Side-chain changes in a nanobody designed against an MmcQ-like protein

The target is an MmcQ-like protein from Burkholderiaceae, possibly a single domain of it: MVQKNDVVDDWRAFCLSMPAAIEDMPFGPEVLVYKVAGKVFALLAWQDEPPRMNLKCEPNLALSLRQEYPSVTGGYHMNKKHWNTVQLDGVIDEETIQDWVRASYDLVYLSLPKKIQQQMLSMTYEV

The starting binder is a nanobody, numbered sequentially along its chain: DVQLVESGGGLVQPGGSLRLSCAASESIYSFHPMAWYRQGPGEQRELVAVIFYSGPTIYADSVKGRFTISRDNAKNMVYLLMSNLRPEDTAVYYCNRVNAGPWGQGTQVTVSS

Predicted starting complex, target first:
Amino acid sequence: MVQKNDVVDDWRAFCLSMPAAIEDMPFGPEVLVYKVAGKVFALLAWQDEPPRMNLKCEPNLALSLRQEYPSVTGGYHMNKKHWNTVQLDGVIDEETIQDWVRASYDLVYLSLPKKIQQQMLSMTYEV
Amino acid sequence: DVQLVESGGGLVQPGGSLRLSCAASESIYSFHPMAWYRQGPGEQRELVAVIFYSGPTIYADSVKGRFTISRDNAKNMVYLLMSNLRPEDTAVYYCNRVNAGPWGQGTQVTVSS
Repeated sequence: MVQKNDVVDDWRAFCLSMPAAIEDMPFGPEVLVYKVAGKVFALLAWQDEPPRMNLKCEPNLALSLRQEYPSVTGGYHMNKKHWNTVQLDGVIDEETIQDWVRASYDLVYLSLPKKIQQQMLSMTYEV
Repeated sequence: DVQLVESGGGLVQPGGSLRLSCAASESIYSFHPMAWYRQGPGEQRELVAVIFYSGPTIYADSVKGRFTISRDNAKNMVYLLMSNLRPEDTAVYYCNRVNAGPWGQGTQVTVSS
């Protein structure tokens, strides 16, 4: 319905606000994939009820989050050591999930080859 | 529109130190990777340092060990502590979020005896 689509659209906009982020649909329209320099930092399964998001996470923290939050589980169809699945069910506040998206982005960006990191940091799309 | 105001530049002797400050008008910039850039006379703007939301930093090879980028998210501030300054560090310094934003006026750093 319209309310679910508003929530999904808000998360799409947030993921796209990350520097040089692009949206892709390599598995079809049911899953939105967000990449930086070809590397995935977030997946959004927007048709699920509730919607869910896969995010990269430091392994020890990932385990701790799963123990703390019932809405957090091992990454669905992802490496469970490095990825969590987060249900967007309203139980975990948006600001907390936003912090996790930012942390996922940082991990993925910093895993890029150093030359690629420097090339991307030198690019500007404004002025 | 978010505004970025750089300050703290000046004239300093080789080997000296300066601390540059970057004030952002909106807290949204405190959540993005932030960077310092510089542009010397007749040169293209180049990256100096980056600080990511979660804390990691990246430095240009020419400034590693001499410059330190930091941020204060509560005050919407980004800083660049410059030590052991050299004449080749002379430039207008700009802060901005990575890959985005209009540029501010910058702050001039001049290293000269």

The structures and outcomes described here are predictions from a structural model and have not been verified by experiment.

The first mutant, Tyr53Asp in the binder's CDR2 loop, ranks lower than the starting design. Tyr53 hydrogen-bonds to the target's Asp99, lies against that residue and Arg102, and makes a backbone hydrogen bond to Asp106. With aspartate, the model finds no reliable placement for the binder. The likely cost is the loss of the long aromatic side chain, perhaps compounded by a negative charge near two target carboxylates.

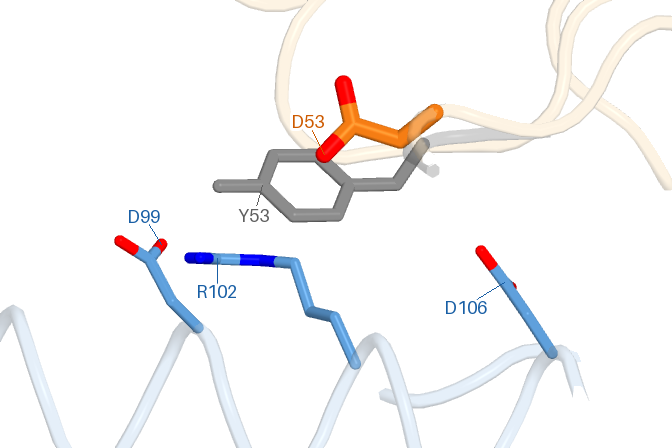
Tyr53Asp is shown with the old side chain in gray, the new one in orange, and the target's Asp99, Arg102 and Asp106 in blue. Each close-up shows one of several predicted models, with close polar atoms joined by dashes; the text follows the consensus of the predictions, so the two can differ.

With the neighbouring change Ser54Val, predicted affinity decreases. The binder's Ser54 hydrogen-bonds to the target's Asp106 through both its backbone and its side chain, a common way of holding a carboxylate. Valine has no hydroxyl to donate, which probably explains why the complex becomes uncertain.

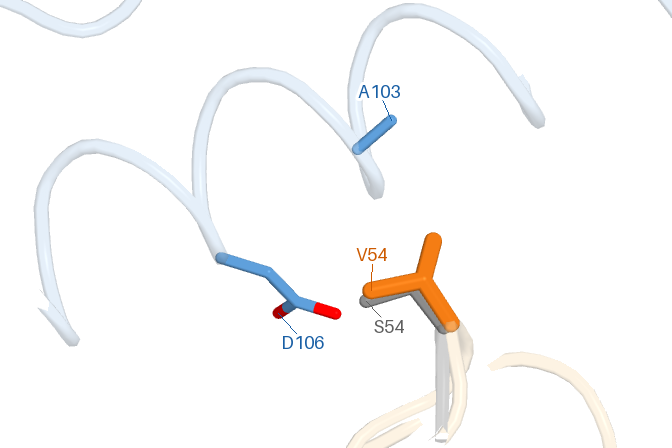
Ser54Val is shown beside the target's Ala103 and Asp106.

Arg97Lys, in CDR3, ranks about level with the starting design, which remains the running best. Neither side chain holds a steady contact with the target, and the positive charge is conserved. Elsewhere the binder's Ile58 gains a contact with the target's Leu121, to no evident benefit.

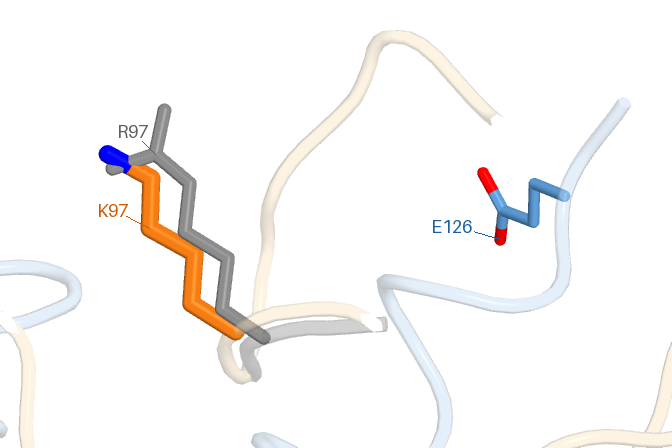
Arg97Lys is shown with the target's Glu126.

A mutant combining Ile58Val in CDR2 with Pro102Lys in CDR3 comes out behind in the prediction. Ile58 rests on the target's Leu110, whereas the binder's Pro102 has no lasting contact, and the mutant has no dependable binding geometry. The shorter valine may weaken a hydrophobic contact, or replacing proline may loosen CDR3, but the two effects cannot be separated.

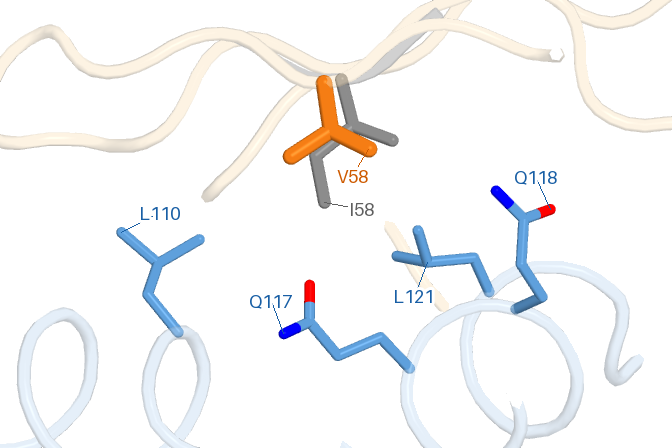
Ile58Val is shown with the target's Leu110, Gln117, Gln118 and Leu121.

The paired CDR1 changes His32Asn and Pro33Leu rank higher, and this mutant becomes the running best. His32 only grazes the target's Ser17, Met18 and Pro19, while Asn32 lies against Met18 and Arg102 and hydrogen-bonds to Asp106. At binder position 33, proline's contact with the target's Pro19 gives way to leucine's contact with Tyr109.

The loop thus gains both a polar and a hydrophobic hold on helical residues that CDR2 already touches. The binder's Lys64 also no longer sits near the target's Lys114, removing a possible repulsion. Any of these could contribute, and this comparison alone cannot divide the credit.

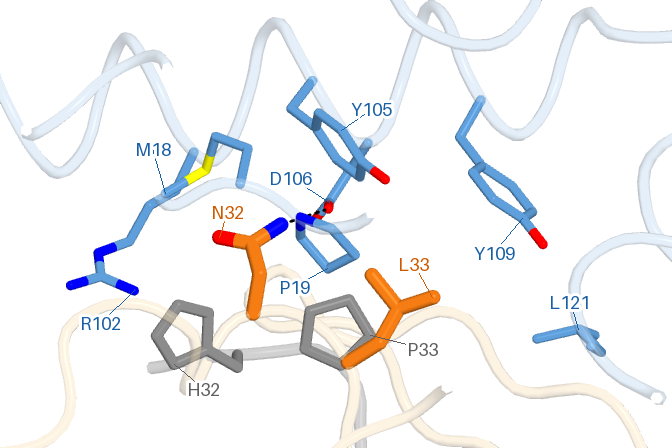
His32Asn and Pro33Leu are shown among the target's Met18, Pro19, Arg102, Tyr105, Asp106, Tyr109 and Leu121.

On this background, Ser54His ranks far lower. In place of serine's hydrogen bonds to the target's Asp106, there is no arrangement the model can trust. Histidine can donate a hydrogen bond, but its ring is probably too bulky to do so from where the small hydroxyl sits.

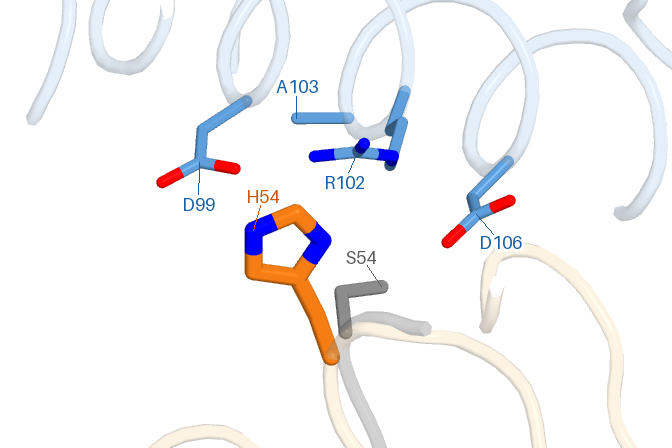
Ser54His is shown with the target's Asp99, Arg102, Ala103 and Asp106.

Predicted affinity also decreases sharply with Ser54Arg, and the binder's position is again unresolved. A positive charge might seem a natural partner for the target's Asp106. Serine, however, bonds to that residue at close range, and arginine's long chain would plausibly overshoot it and crowd the helix. Fit appears to matter more here than complementary charge.

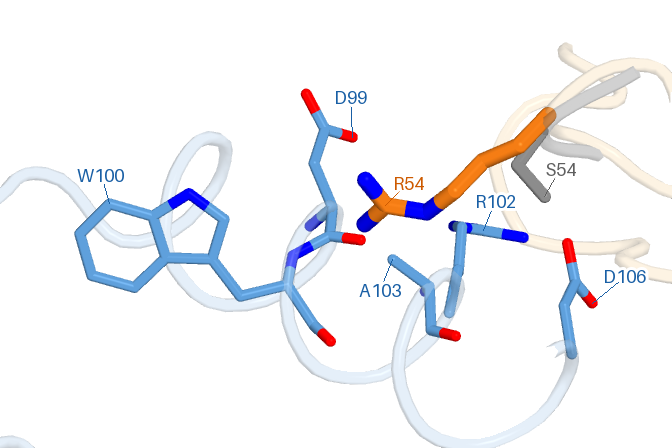
Ser54Arg is laid onto the earlier design's pose, with the target's Asp99, Trp100, Arg102, Ala103 and Asp106.

Phe52Tyr, in CDR2, comes out far behind in the prediction. The binder's Phe52 nestles against the target's Asp106, Tyr109 and Leu110, and the tyrosine mutant yields no convincing complex. Since the only addition is a hydroxyl, the site seems to lack either room or a hydrogen-bonding partner at the tip of the ring.

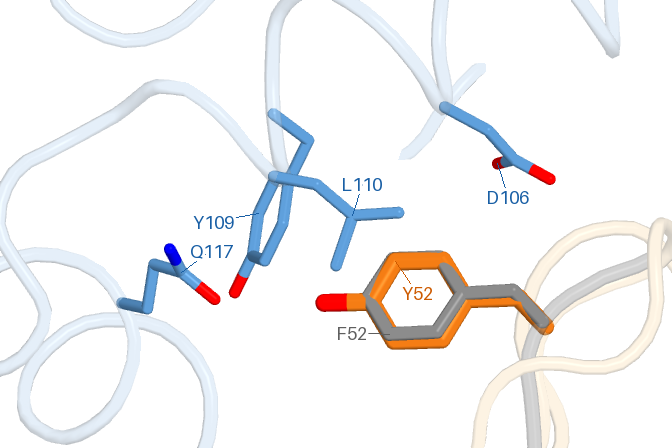
Phe52Tyr is shown with the target's Asp106, Tyr109, Leu110 and Gln117.

Leu33Pro, which restores the original CDR1 residue while keeping Asn32, ranks lower than the running best. Leucine lies against the target's Tyr109, and with proline the docking becomes doubtful. This isolates a contribution from Leu33 when Asn32 is present, probably through its longer hydrophobic reach or a less constrained backbone. It does not establish how much Asn32 itself adds.

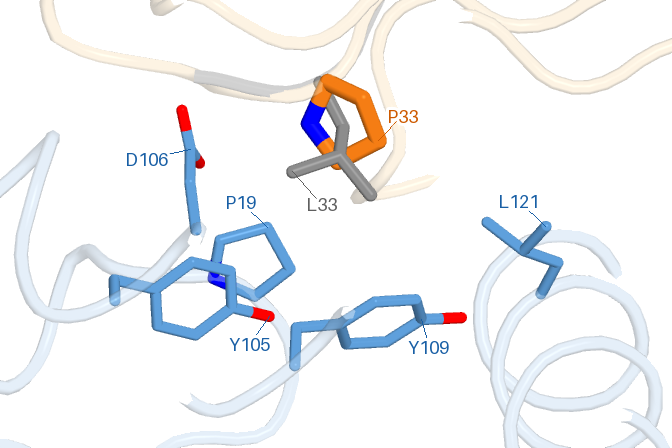
Leu33Pro is shown with the target's Pro19, Tyr105, Asp106, Tyr109 and Leu121.

When Tyr29Ser in CDR1 is combined with Asn99Val in CDR3, predicted affinity decreases greatly. In the running best, the binder's Tyr29 contacts the target's Phe14 and Ser17 and makes a backbone hydrogen bond to Arg102. The binder's Asn99 hydrogen-bonds to the backbone of the target's Met120 and touches Met123. The mutant gives up both an aromatic ring and a polar amide, and either loss could be why it has no well-defined placement.

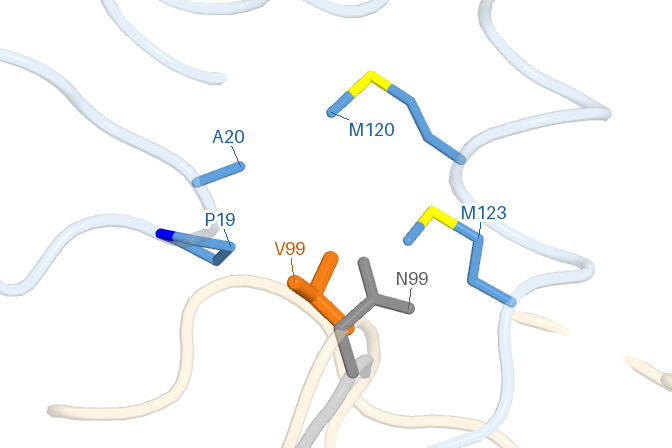
Asn99Val is shown with the target's Pro19, Ala20, Met120 and Met123.

Phe31Tyr, in CDR1, leaves predicted affinity essentially unchanged and is not carried forward. Although the binder's Phe31 touches the target's Arg102 in the starting design, it has no steady contact in the running best, and neither does tyrosine. The same hydroxyl that is so costly at binder position 52 seems harmless on a ring that is not held against the target.

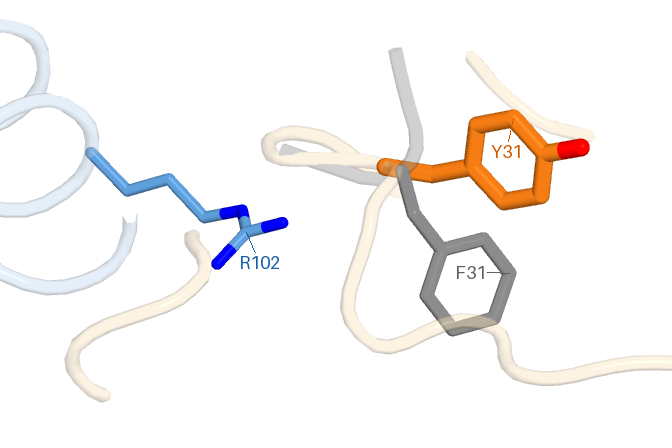
Phe31Tyr is shown with the target's Arg102.

Ser54Thr comes out ahead in the prediction and becomes the running best. Threonine keeps serine's backbone and side-chain hydrogen bonds to the target's Asp106, and adds close packing against Ala103 and Asp106, presumably through its extra methyl group. Valine has nearly the same shape yet ranks lower than serine in the starting design. Together these results suggest that the hydroxyl is the key feature and that a little extra bulk helps as long as it is retained.

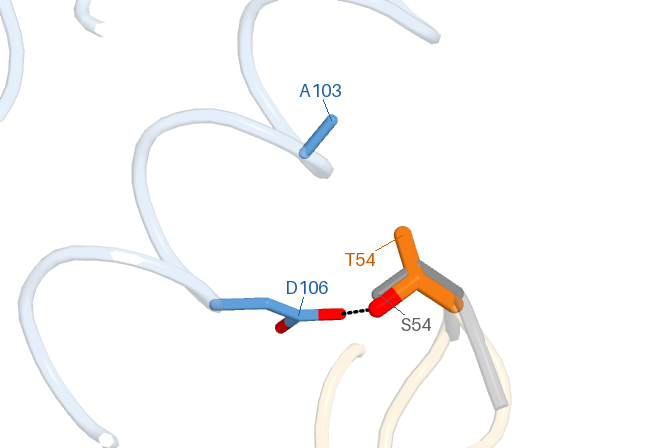
Ser54Thr is shown beside the target's Ala103 and Asp106.

The mutant carrying Ser30Thr in CDR1 and Tyr53Ser in CDR2 ranks far lower. Ser30 only brushes the target's Ser17 and Arg102, whereas Tyr53 engages Asp99, Arg102 and Asp106, and the mutant cannot be placed with any assurance. Serine's hydroxyl has much less reach than tyrosine's and comes without a ring. That makes position 53 the likelier cause, in line with Tyr53Asp, though Ser30Thr may share responsibility.

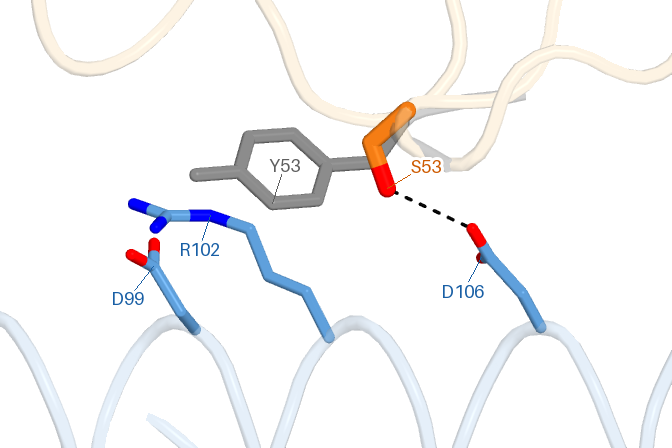
Tyr53Ser is shown with the target's Asp99, Arg102 and Asp106.

Together, the CDR2 changes Phe52Ser and Thr54Pro bring a large decrease in predicted affinity. Serine removes the ring that sits against the target's Asp106, Tyr109 and Leu110. Proline has neither a hydroxyl nor a backbone NH, so it cannot reproduce threonine's hydrogen bonds to Asp106. No credible complex emerges, and either change might be enough to account for that.

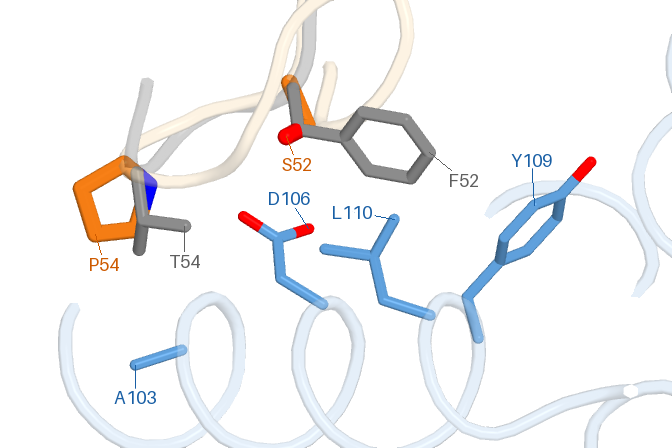
Phe52Ser and Thr54Pro are laid onto the earlier design's pose, with the target's Ala103, Asp106, Tyr109 and Leu110.

Pro56Glu, also in CDR2, falls far behind in the prediction. Glutamate still touches the target's Leu110, as proline does, but two CDR1 contacts disappear: Asn32 with the target's Pro19, and Leu33 with Tyr109. The local contact does not explain the result. Proline may hold CDR2 in a shape that seats the whole binder, and a carboxylate is also a poor companion for leucine.

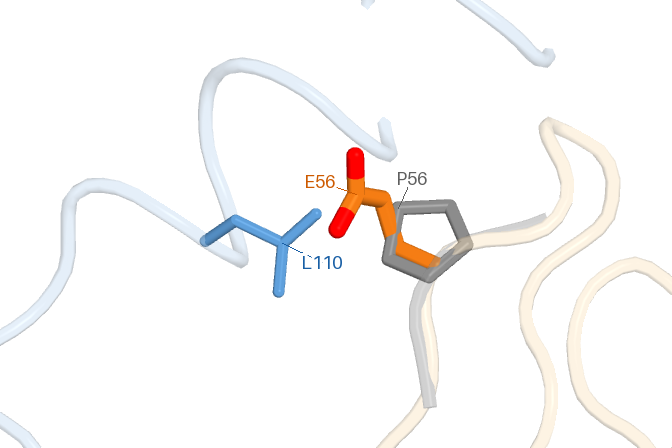
Pro56Glu is shown with the target's Leu110.

With Phe31Ser in CDR1, predicted affinity increases, and this mutant becomes the running best. Phenylalanine has no steady target contact, serine only skims the target's Pro19 and Arg102, and the binder's Ile58 gains a contact with the target's Leu121. These contacts explain little, since the same Ile58 contact accompanies Arg97Lys without benefit. Given that tyrosine makes no difference here, shedding an idle ring may let CDR1 settle more comfortably.

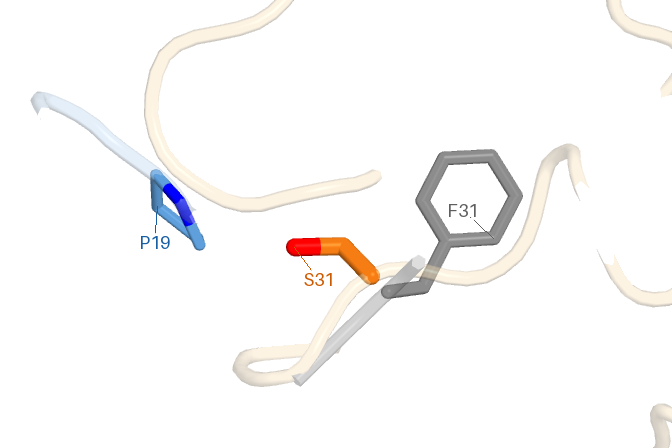
Phe31Ser is shown with the target's Pro19.

Combining Leu33Met in CDR1 with Pro56Leu in CDR2 gives a mutant that ranks far lower. In the running best, Leu33 lies against the target's Tyr105 and Tyr109; methionine keeps Tyr109 but trades Tyr105 for Pro19. Leu56 retains the contact with the target's Leu110. The lost Tyr105 contact may matter, and so may the lost proline, as Pro56Glu suggests, but neither change is tested alone.

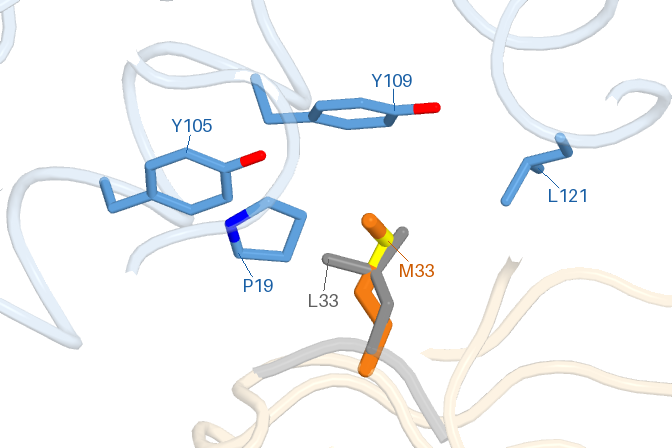
Leu33Met is shown with the target's Pro19, Tyr105, Tyr109 and Leu121.

The best design overall carries Phe31Ser, His32Asn, Pro33Leu and Ser54Thr. It ranks far higher than the starting design, although its predicted interface is only moderately confident.

Its sequence is: DVQLVESGGGLVQPGGSLRLSCAASESIYSSNLMAWYRQGPGEQRELVAVIFYTGPTIYADSVKGRFTISRDNAKNMVYLLMSNLRPEDTAVYYCNRVNAGPWGQGTQVTVSS

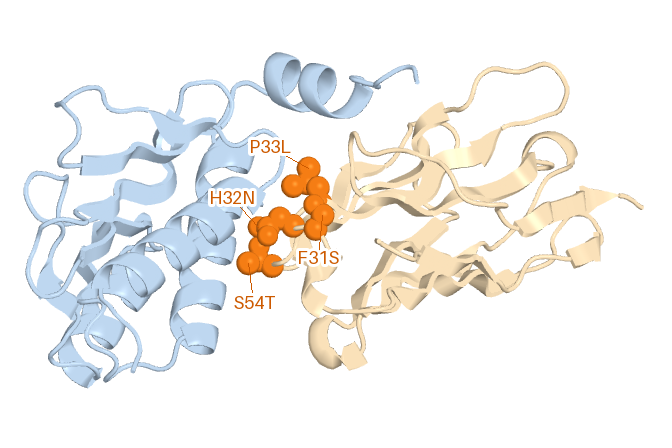
The whole final complex is shown with the target in pale blue, the binder in pale orange, and the side chains that differ from the start as orange spheres.

The predictions favor a binder that grips the target's helical stretch from Asp99 to Leu110, with Asp106 at the centre. That carboxylate takes hydrogen bonds from the binder's Asn32, the backbone of Tyr53, and both the backbone and hydroxyl of Thr54. Position 54 calls for a small hydroxyl-bearing residue, threonine ahead of serine. Position 53 suits tyrosine, which spans the target's Asp99 and Arg102, while the compact amide of Asn32 also bonds to Arg102 and touches Tyr105.

Beside this polar centre, the modelled interface favors closely fitted nonpolar side chains: Leu33 against the target's Tyr105 and Tyr109, Phe52 against Asp106, Tyr109 and Leu110, and Pro56 against Leu110. The binder's Leu47, Val50, Ile58 and Val98 gather around the target's Leu121, though none is tested on its own. At the margin, binder position 31 does better with a small serine than with an aromatic ring.

The predictions weigh against a hydroxyl on the ring at binder position 52, short polar replacements for Tyr53, bulky or hydroxyl-free residues at 54, proline at 33 alongside Asn32, and giving up Pro56. Above all, they favor keeping the hydrogen bonds to the target's Asp106 and adding only as much packing as fits around them.